# Pairing a minibinder with a strand of a Bacillus IDEAL domain-containing protein

Our target is an IDEAL domain-containing protein from Bacillus, or possibly one domain of it: MKFKIGQSVLISSRGVVGKVVKATHHVSIEKGKELSVIKYKVEVDGLLYAQEFDESLLTYEDKEFRKIKIAEINSLIDQALDTKDKDWFIELNLQRKTLEEGLVE

Our starting design is a 66-residue minibinder: QPELRTYEIPLPDEPGYTITVRYDPNAPAPPPLGITLAEVERAARTGDPRARRRLARAVRRFAARQ

Folding the sequences together gives this model.
Amino acid sequence: MKFKIGQSVLISSRGVVGKVVKATHHVSIEKGKELSVIKYKVEVDGLLYAQEFDESLLTYEDKEFRKIKIAEINSLIDQALDTKDKDWFIELNLQRKTLEEGLVE
Amino acid sequence: QPELRTYEIPLPDEPGYTITVRYDPNAPAPPPLGITLAEVERAARTGDPRARRRLARAVRRFAARQ
Repeated sequence: MKFKIGQSVLISSRGVVGKVVKATHHVSIEKGKELSVIKYKVEVDGLLYAQEFDESLLTYEDKEFRKIKIAEINSLIDQALDTKDKDWFIELNLQRKTLEEGLVE
Repeated sequence: QPELRTYEIPLPDEPGYTITVRYDPNAPAPPPLGITLAEVERAARTGDPRARRRLARAVRRFAARQ
């Protein structure tokens, strides 16, 4: 999961900042279609109700939060190495790469 | 339309996080989660924190694949 409950996020398509209030991890395993999607409910100032967004529609608001998230992933990478979970290690490295790319901007 | 099973599993140790698993019980292969349908159902029905943590780890591994 990219974002924590209580974290500020940027809604990319709208250019507005909101606060994550809930996260739901949807896993679908169907014949010929296997999906994992994280959806976040985000509160935006001036709106009565939190709106739900796919993880891909949100970005980190602050580079400091990206650095914190990278540190969490490095800890999980250590766990993947300790348990010899090669697939998990590969997956965690891809997630870290995505976060690091956001720091360049 | 395939017959799909859906379980919504809140994680008491992680407030505000919910795992929803949806799958076809008639699929010819084991779920790619690395756990069985019975394990998912046990996590959903009993509220056992170990079962729910194991499910959460399996889901995170699956999510890291895409």

The site centres on the target strand from Lys22 to Glu30. The binder lays its second strand alongside, making backbone hydrogen bonds to target Ala23, His25, Val27 and Ile29. A binder loop rests against that same Ile29, and the second helix reaches target Glu34, Leu35 and Ser36.

Every structure here is predicted, and every binding outcome is inferred from those predictions, with nothing measured. Mutations are always in the binder, and each mutant is built on and compared with the current lead, the best design so far.

## The paired strand and its flanks

We begin with Ile19→Gln and Arg61→Asn. Ile19, in the strand, only grazes target His25, and Arg61, in the second helix, has no lasting contact. The pair is predicted to be deleterious. No reliable complex emerges, so we cannot say which mutation is responsible.

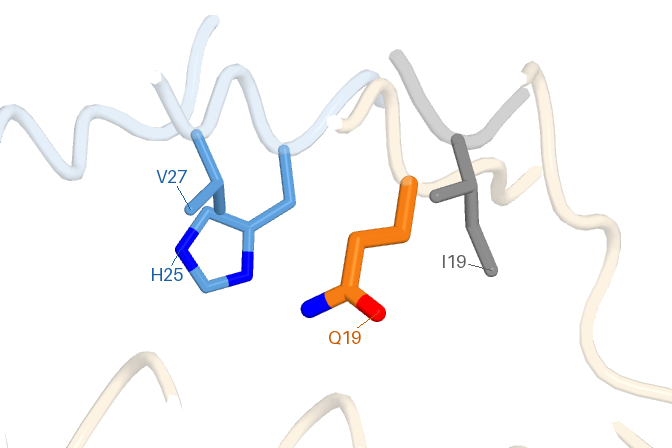
Ile19→Gln beside target His25 and Val27, with the old side chain gray, the new one orange and target residues blue. In every panel, a dashed line is a polar contact in that particular model; a bond that most other predictions lack is treated as absent in the text.

Next come Thr18→Leu, Arg22→Tyr and Asp24→Leu. All three original residues pair with the target backbone, and Arg22 also forms a salt bridge with target Glu30. This mutant is predicted to bind more weakly. Its placement is uncertain; perhaps so much added hydrophobicity suits this strand poorly.

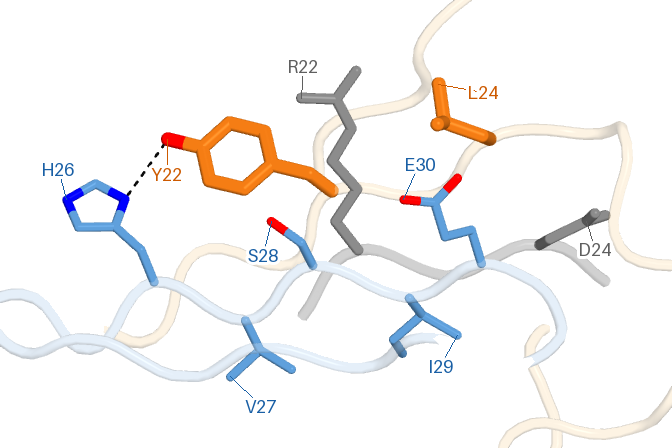
Arg22→Tyr and Asp24→Leu along target His26 to Glu30.

Tyr17→Met changes just one residue, near the start of the strand, where the ring lies against target Met1 and Ala23. The result is a predicted loss. There is no dependable pose to inspect, but a flexible hydrophobic chain is apparently not enough here.

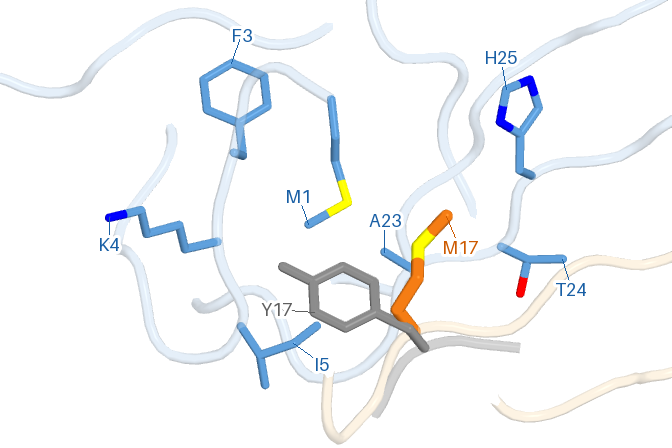
Tyr17→Met near target Met1, Ile5, Ala23 and His25.

Now take Pro10→Arg, Arg22→Gln and Phe62→Leu. Pro10, in the first strand, has no steady partner, Arg22 pairs with target Glu30, and helical Phe62 covers target Val27 and Glu34 to Ser36. Together they are predicted to be neutral, and the lead stands.

Gln22 keeps the backbone bonds without the salt bridge, Leu62 still meets target Glu34 and Ser36, and Arg10 brings a like charge near target Lys22. The salt bridge seems dispensable, although opposing effects could be cancelling.

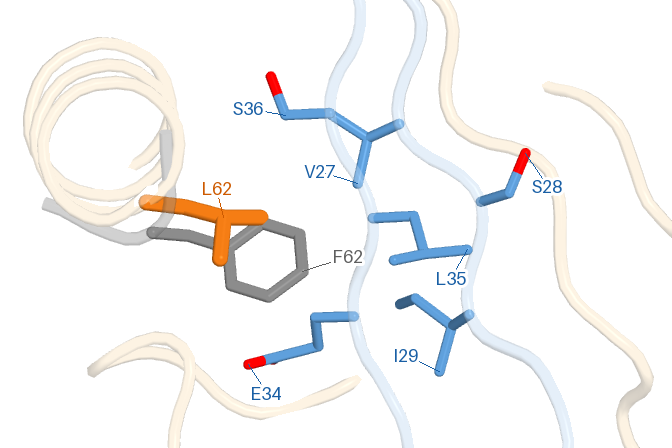
Phe62→Leu beside target Val27, Glu34, Leu35 and Ser36.

Arg22→Gln appears again, with Tyr17→Asn and Pro32→Glu. The original residues contact target Glu30, Met1 and Ala23, and Ile29, respectively. Weaker binding is predicted, with no convincing complex. A small polar residue at position 17 may sacrifice useful packing, but that mutation is not isolated.

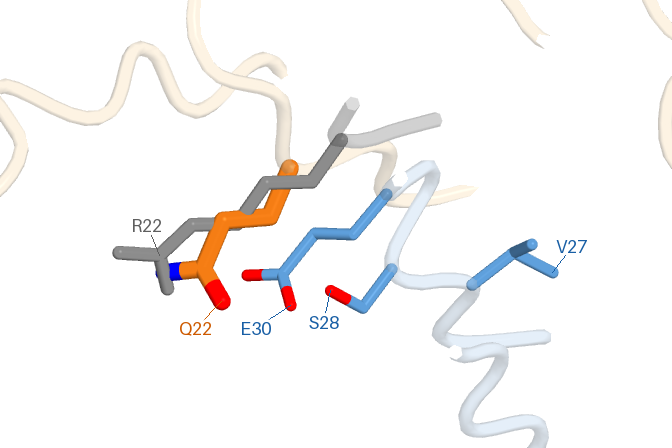
Arg22→Gln near target Val27, Ser28 and Glu30.

Consider Thr18→Glu, Val21→Ile and Pro32→Glu. Thr18 offers only backbone bonds, Val21 brushes target Val27, and Pro32 leans from the loop onto target Ile29. This combination is predicted to be beneficial and becomes the current lead.

Glu18 keeps the strand pairing, packs against target Lys22 and Thr24, and forms a salt bridge with the lysine. The longer Ile21 settles onto target Val27. Glu32 has no steady contact, but binder Pro30 now meets target Ile29 and Glu34. Charge pairing and fuller packing plausibly both contribute.

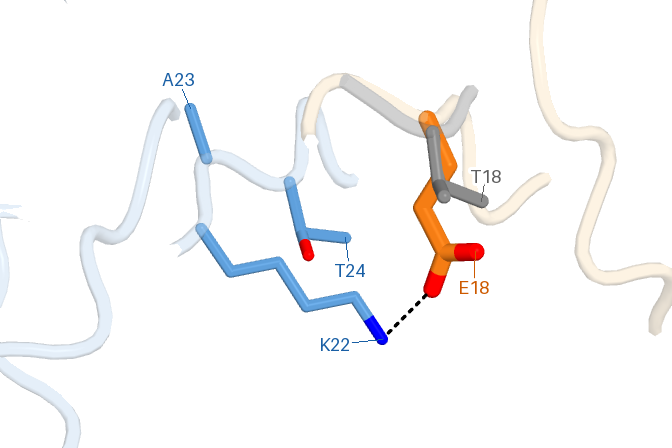
Thr18→Glu beside target Lys22, Ala23 and Thr24.

On this background we have Tyr17→Asp and Phe62→Arg. Tyr17 now touches target Met1, Ala23 and His25, hydrogen bonding to the histidine, while Phe62 rests on target Glu34. The predicted loss is large. No trustworthy pose remains, possibly because charges replace packing surfaces at both ends of the site.

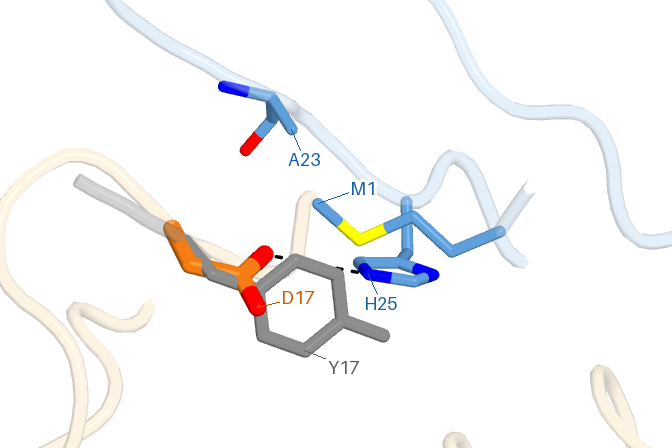
Tyr17→Asp among target Met1, Ala23 and His25.

## The two faces of the strand and the neighbouring helix

Leu4→Phe, Ile21→Glu and Leu33→Val alter residues lying against target Glu30, Val27 and Ile29, respectively. The mutant is predicted to bind much more weakly and cannot be placed with confidence. A carboxylate against the hydrophobic target Val27 is a reasonable suspect, though either loop mutation could contribute.

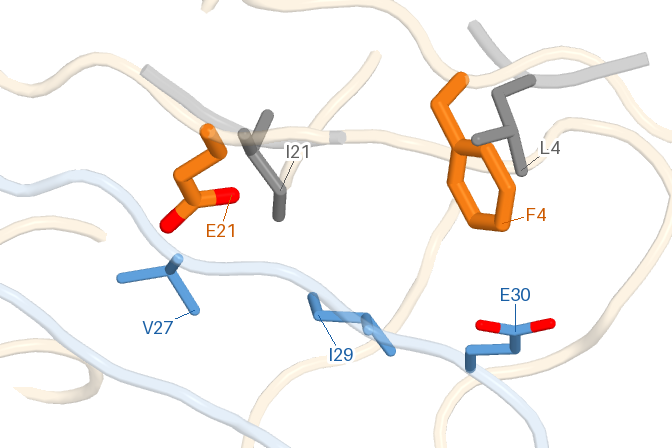
Ile21→Glu and Leu4→Phe with target Val27, Ile29 and Glu30.

Within the strand, we turn to Ile19→Tyr, Arg22→Ile and Tyr23→Phe. Ile19 skims target His25 and Val27, Arg22 bridges to target Glu30, and Tyr23 just reaches target Ile29. These are predicted to be strongly deleterious. Without a credible complex, crowding at position 19 is only a guess.

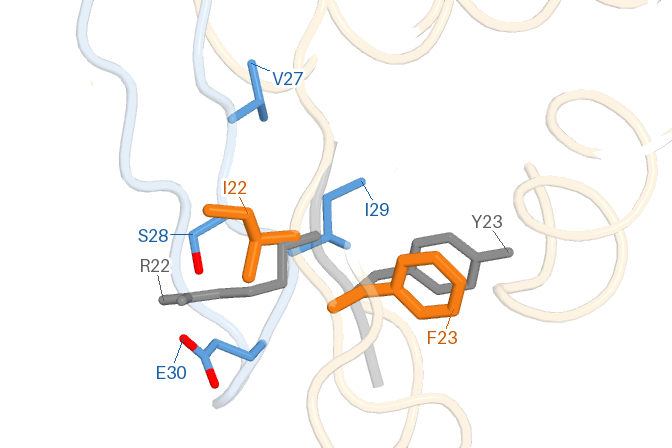
Arg22→Ile and Tyr23→Phe along target Val27 to Glu30.

What about Thr20→Val with Ala27→Gly? Thr20 pairs with the target backbone and touches target His26, while Ala27 sits in a loop without a regular partner. We get a predicted gain, and both mutations carry forward.

Val20 preserves those contacts and adds target Thr24. Exchanging a hydroxyl for a methyl keeps the branched shape that strands favor and may improve packing. The backbone of binder residues 32 and 33 also bonds to target Glu34 now, so glycine may be helping the loop adjust.

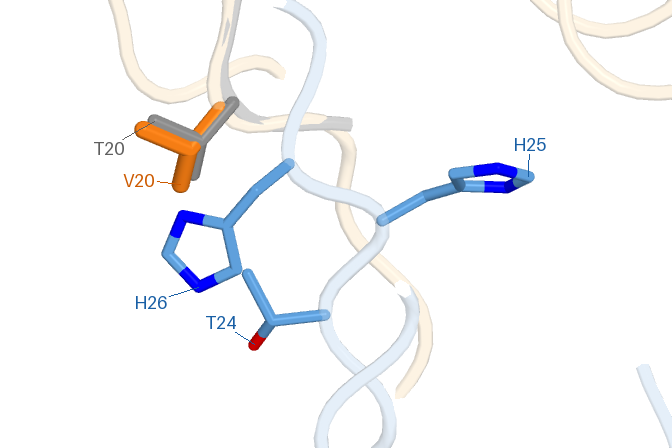
Thr20→Val beside target Thr24, His25 and His26.

Leu4→Ile and Phe62→Met involve the contact with target Glu30 and the helix contact with target Glu34 to Ser36. Predicted binding is essentially unchanged, and neither is kept. Ile4 loses its contact and Met62 retains only target Glu34, but new hydrogen bonds from binder Gln66 to target Glu34 and Ser36 may compensate.

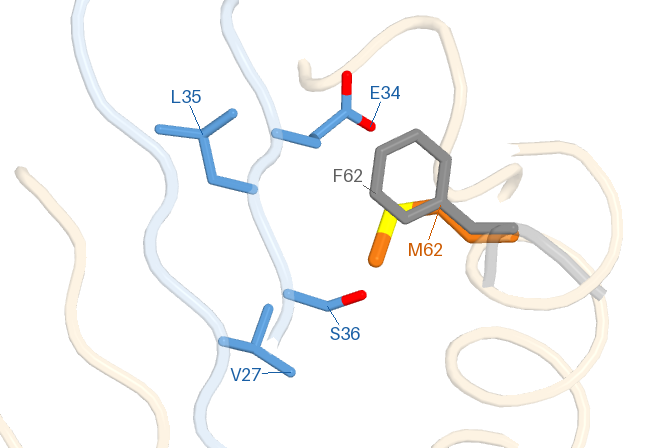
Phe62→Met near target Val27, Glu34, Leu35 and Ser36.

The next mutant carries Pro15→Phe, Glu18→Trp and Ile21→Trp. Pro15, in a loop, lightly touches target Ile5, Glu18 pairs with target Lys22, and Ile21 sits against target Val27 and Ile29. Much weaker binding is predicted, with no well-defined pose. These large rings may be more than the closely paired strands can accommodate.

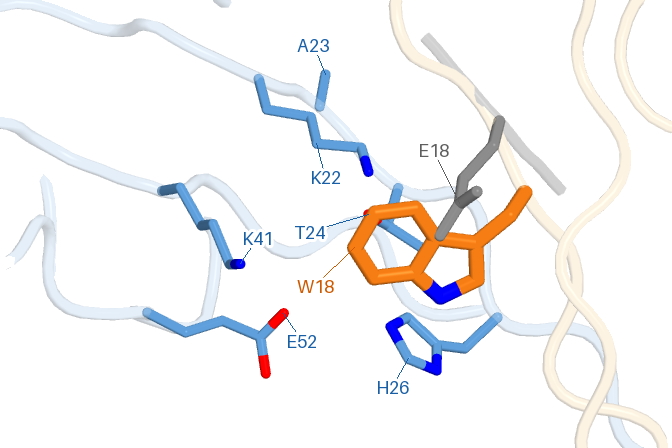
Glu18→Trp with target Lys22, Thr24, His26, Lys41 and Glu52.

Glu18→Tyr, on its own, replaces the side chain that meets target Lys22 and Thr24. It is predicted to be neutral, so glutamate stays. Tyr18 still packs against the lysine, and binder Glu8 takes over the salt bridge, which may explain the tolerance.

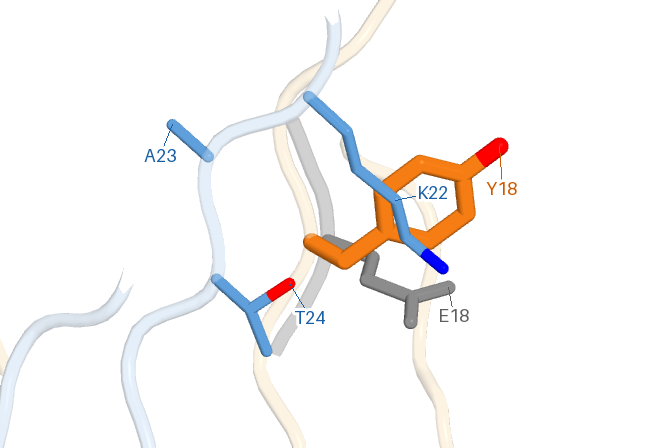
Glu18→Tyr beside target Lys22, Ala23 and Thr24.

## The loop and helix around target Glu34

Pro31→Arg changes a loop residue that makes only glancing contact with target Gly32 and Glu34. The mutant is predicted to bind more tightly and takes over as the current lead.

Arg31 hydrogen bonds to target Glu34 through its backbone. Proline has no amide hydrogen to donate, so the benefit may owe more to removing proline than to adding charge. Nearby, binder Pro28 gains contact with target Gly32.

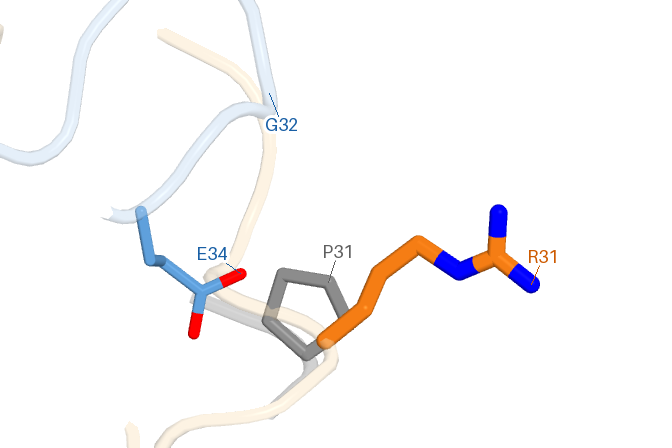
Pro31→Arg beside target Gly32 and Glu34.

Now we combine Tyr17→Val, Glu32→Leu and Phe62→Leu. Tyr17 contacts target Met1, Ala23 and His25, Glu32 bonds through its backbone to target Glu34, and Phe62 spans target Glu34 to Ser36. The set is predicted to be beneficial, and all three are kept.

Val17 nestles against target Met1 and Ile5, and binder Ile19 now packs against target His25. Leu32 keeps the backbone bond, adds packing with target Glu34 and removes a like charge beside it. Leu62 holds target Glu34 and Ser36. Valine may suit the strand better than methionine does, but we cannot divide the credit.

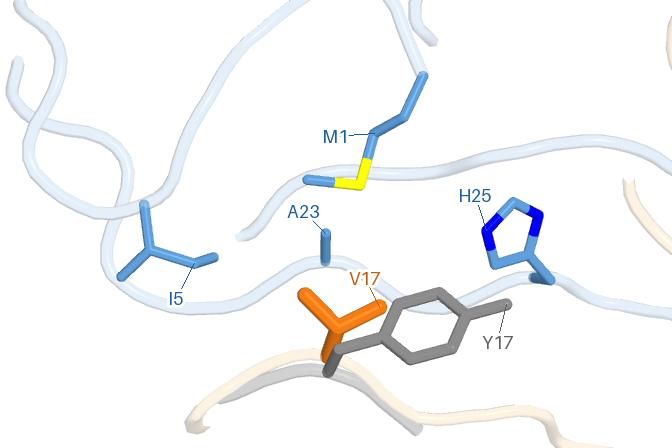
Tyr17→Val among target Met1, Ile5, Ala23 and His25.

## The strand's charges and the end of the helix

Arg22→Glu reverses a charge in the strand. In the current lead, Arg22 makes backbone bonds to target Val27 and Ile29 but no longer has its salt bridge. The outcome is a large predicted loss.

Glu22 touches target His26 and gives up the bond to target Ile29, while binder Leu4, Ile19 and Ile21 lose their packing. Since glutamine is tolerated here in one earlier combination, repulsion from target Glu30 is a likelier explanation than a strict need for arginine.

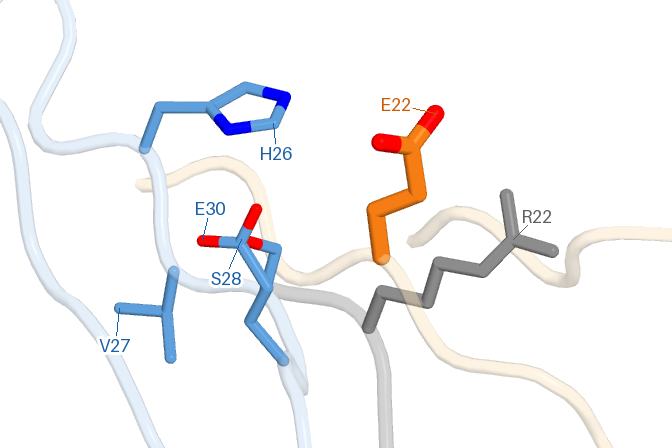
Arg22→Glu near target His26, Val27, Ser28 and Glu30.

Ala63→Lys lengthens a helix residue that scarcely reaches target Ser36. It is predicted to be deleterious. Lys63 finds target Ile38, while Leu37 in the binder's first helix leaves target Ile29. Other contacts appear too, so the contacts offer no clear explanation.

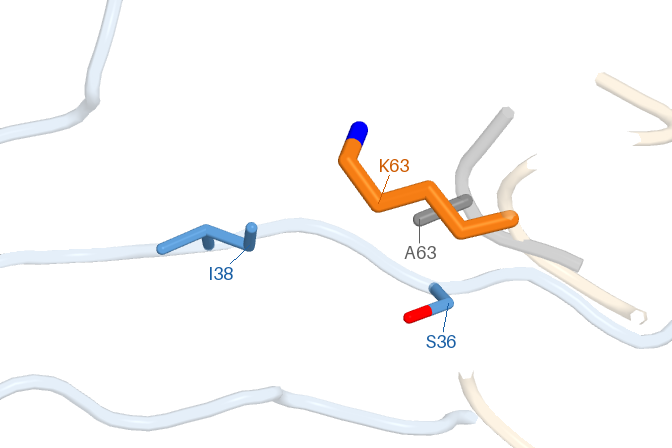
Ala63→Lys beside target Ser36 and Ile38.

Glu18→Gln and Leu62→Trp change the partner of target Lys22 and the residue resting on target Glu34 and Ser36. This mutant is predicted to bind more weakly. Gln18 hydrogen bonds to target Thr24, and Trp62 reaches target Val27 and bonds to target Glu34. The salt bridge is gone, however, and that may outweigh these additions.

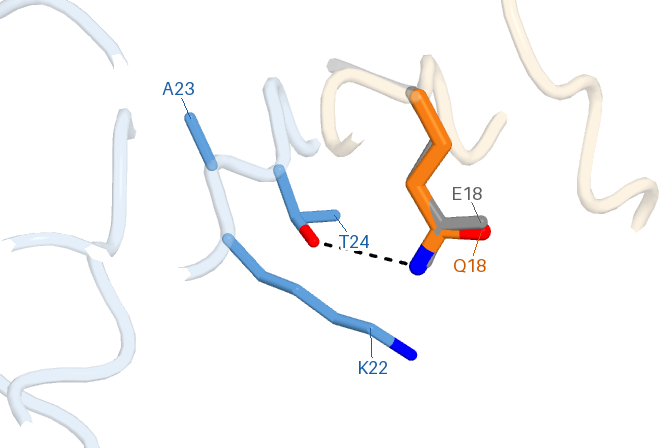
Glu18→Gln beside target Lys22, Ala23 and Thr24.

Glu18→Thr and Leu62→Phe return those same positions, facing target Lys22 and Glu34, to their starting residues. The prediction is a loss. Thr18 keeps only its backbone bonds, while Phe62 regains target Leu35. The missing salt bridge is again a plausible cause, though both of these mutants also enlarge residue 62.

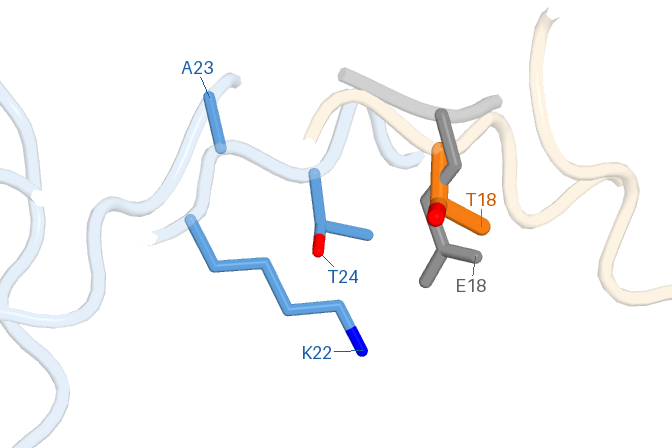
Glu18→Thr beside target Lys22, Ala23 and Thr24.

## The whole interface

The best design overall is the lead that acquires Val17, Leu32 and Leu62: QPELRTYEIPLPDEPGVEIVIRYDPNGPAPRLLGITLAEVERAARTGDPRARRRLARAVRRLAARQ

Relative to the start, it carries Tyr17→Val, Thr18→Glu, Thr20→Val, Val21→Ile, Ala27→Gly, Pro31→Arg, Pro32→Leu and Phe62→Leu. Its interface is confidently modelled, and the predicted gain is large.

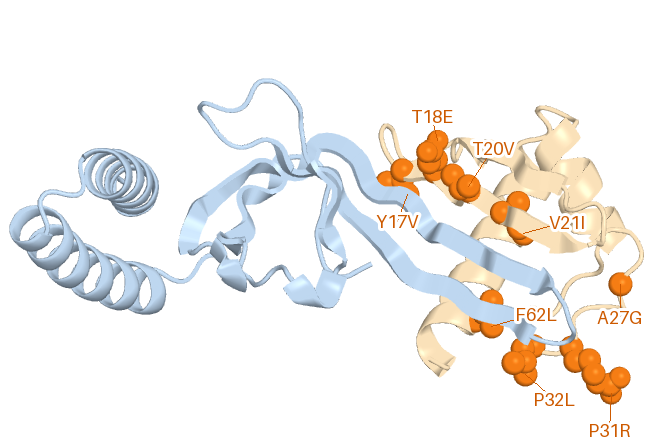
The final complex, with the target pale blue, the binder pale orange and side chains that differ from the start as orange spheres.

So what does this target want? The predictions favor a binder strand paired along target Ala23 to Ile29, carrying moderately sized, branched hydrophobic side chains. Binder Val17 meets target Met1 and Ile5, and binder Ile19, Val20 and Ile21 meet target His25, Thr24 and Val27, respectively. They also favor an acidic partner for target Lys22, supplied by glutamate at position 18, although tyrosine is tolerated there when binder Glu8 fills that role.

Around target Glu34, the predictions favor a loop with backbone amides available at positions 31 to 33, with leucine at 32 and 62 providing packing. Several of these preferences come from combined mutations and remain tentative individually.

The clearest thing to avoid is a negative charge at position 22, near target Glu30. Methionine at 17 and lysine at 63 are each disfavored as well. With less certainty, the predictions also discourage small polar residues at 17, a charge at 21, and several bulky rings crowded along the paired strand.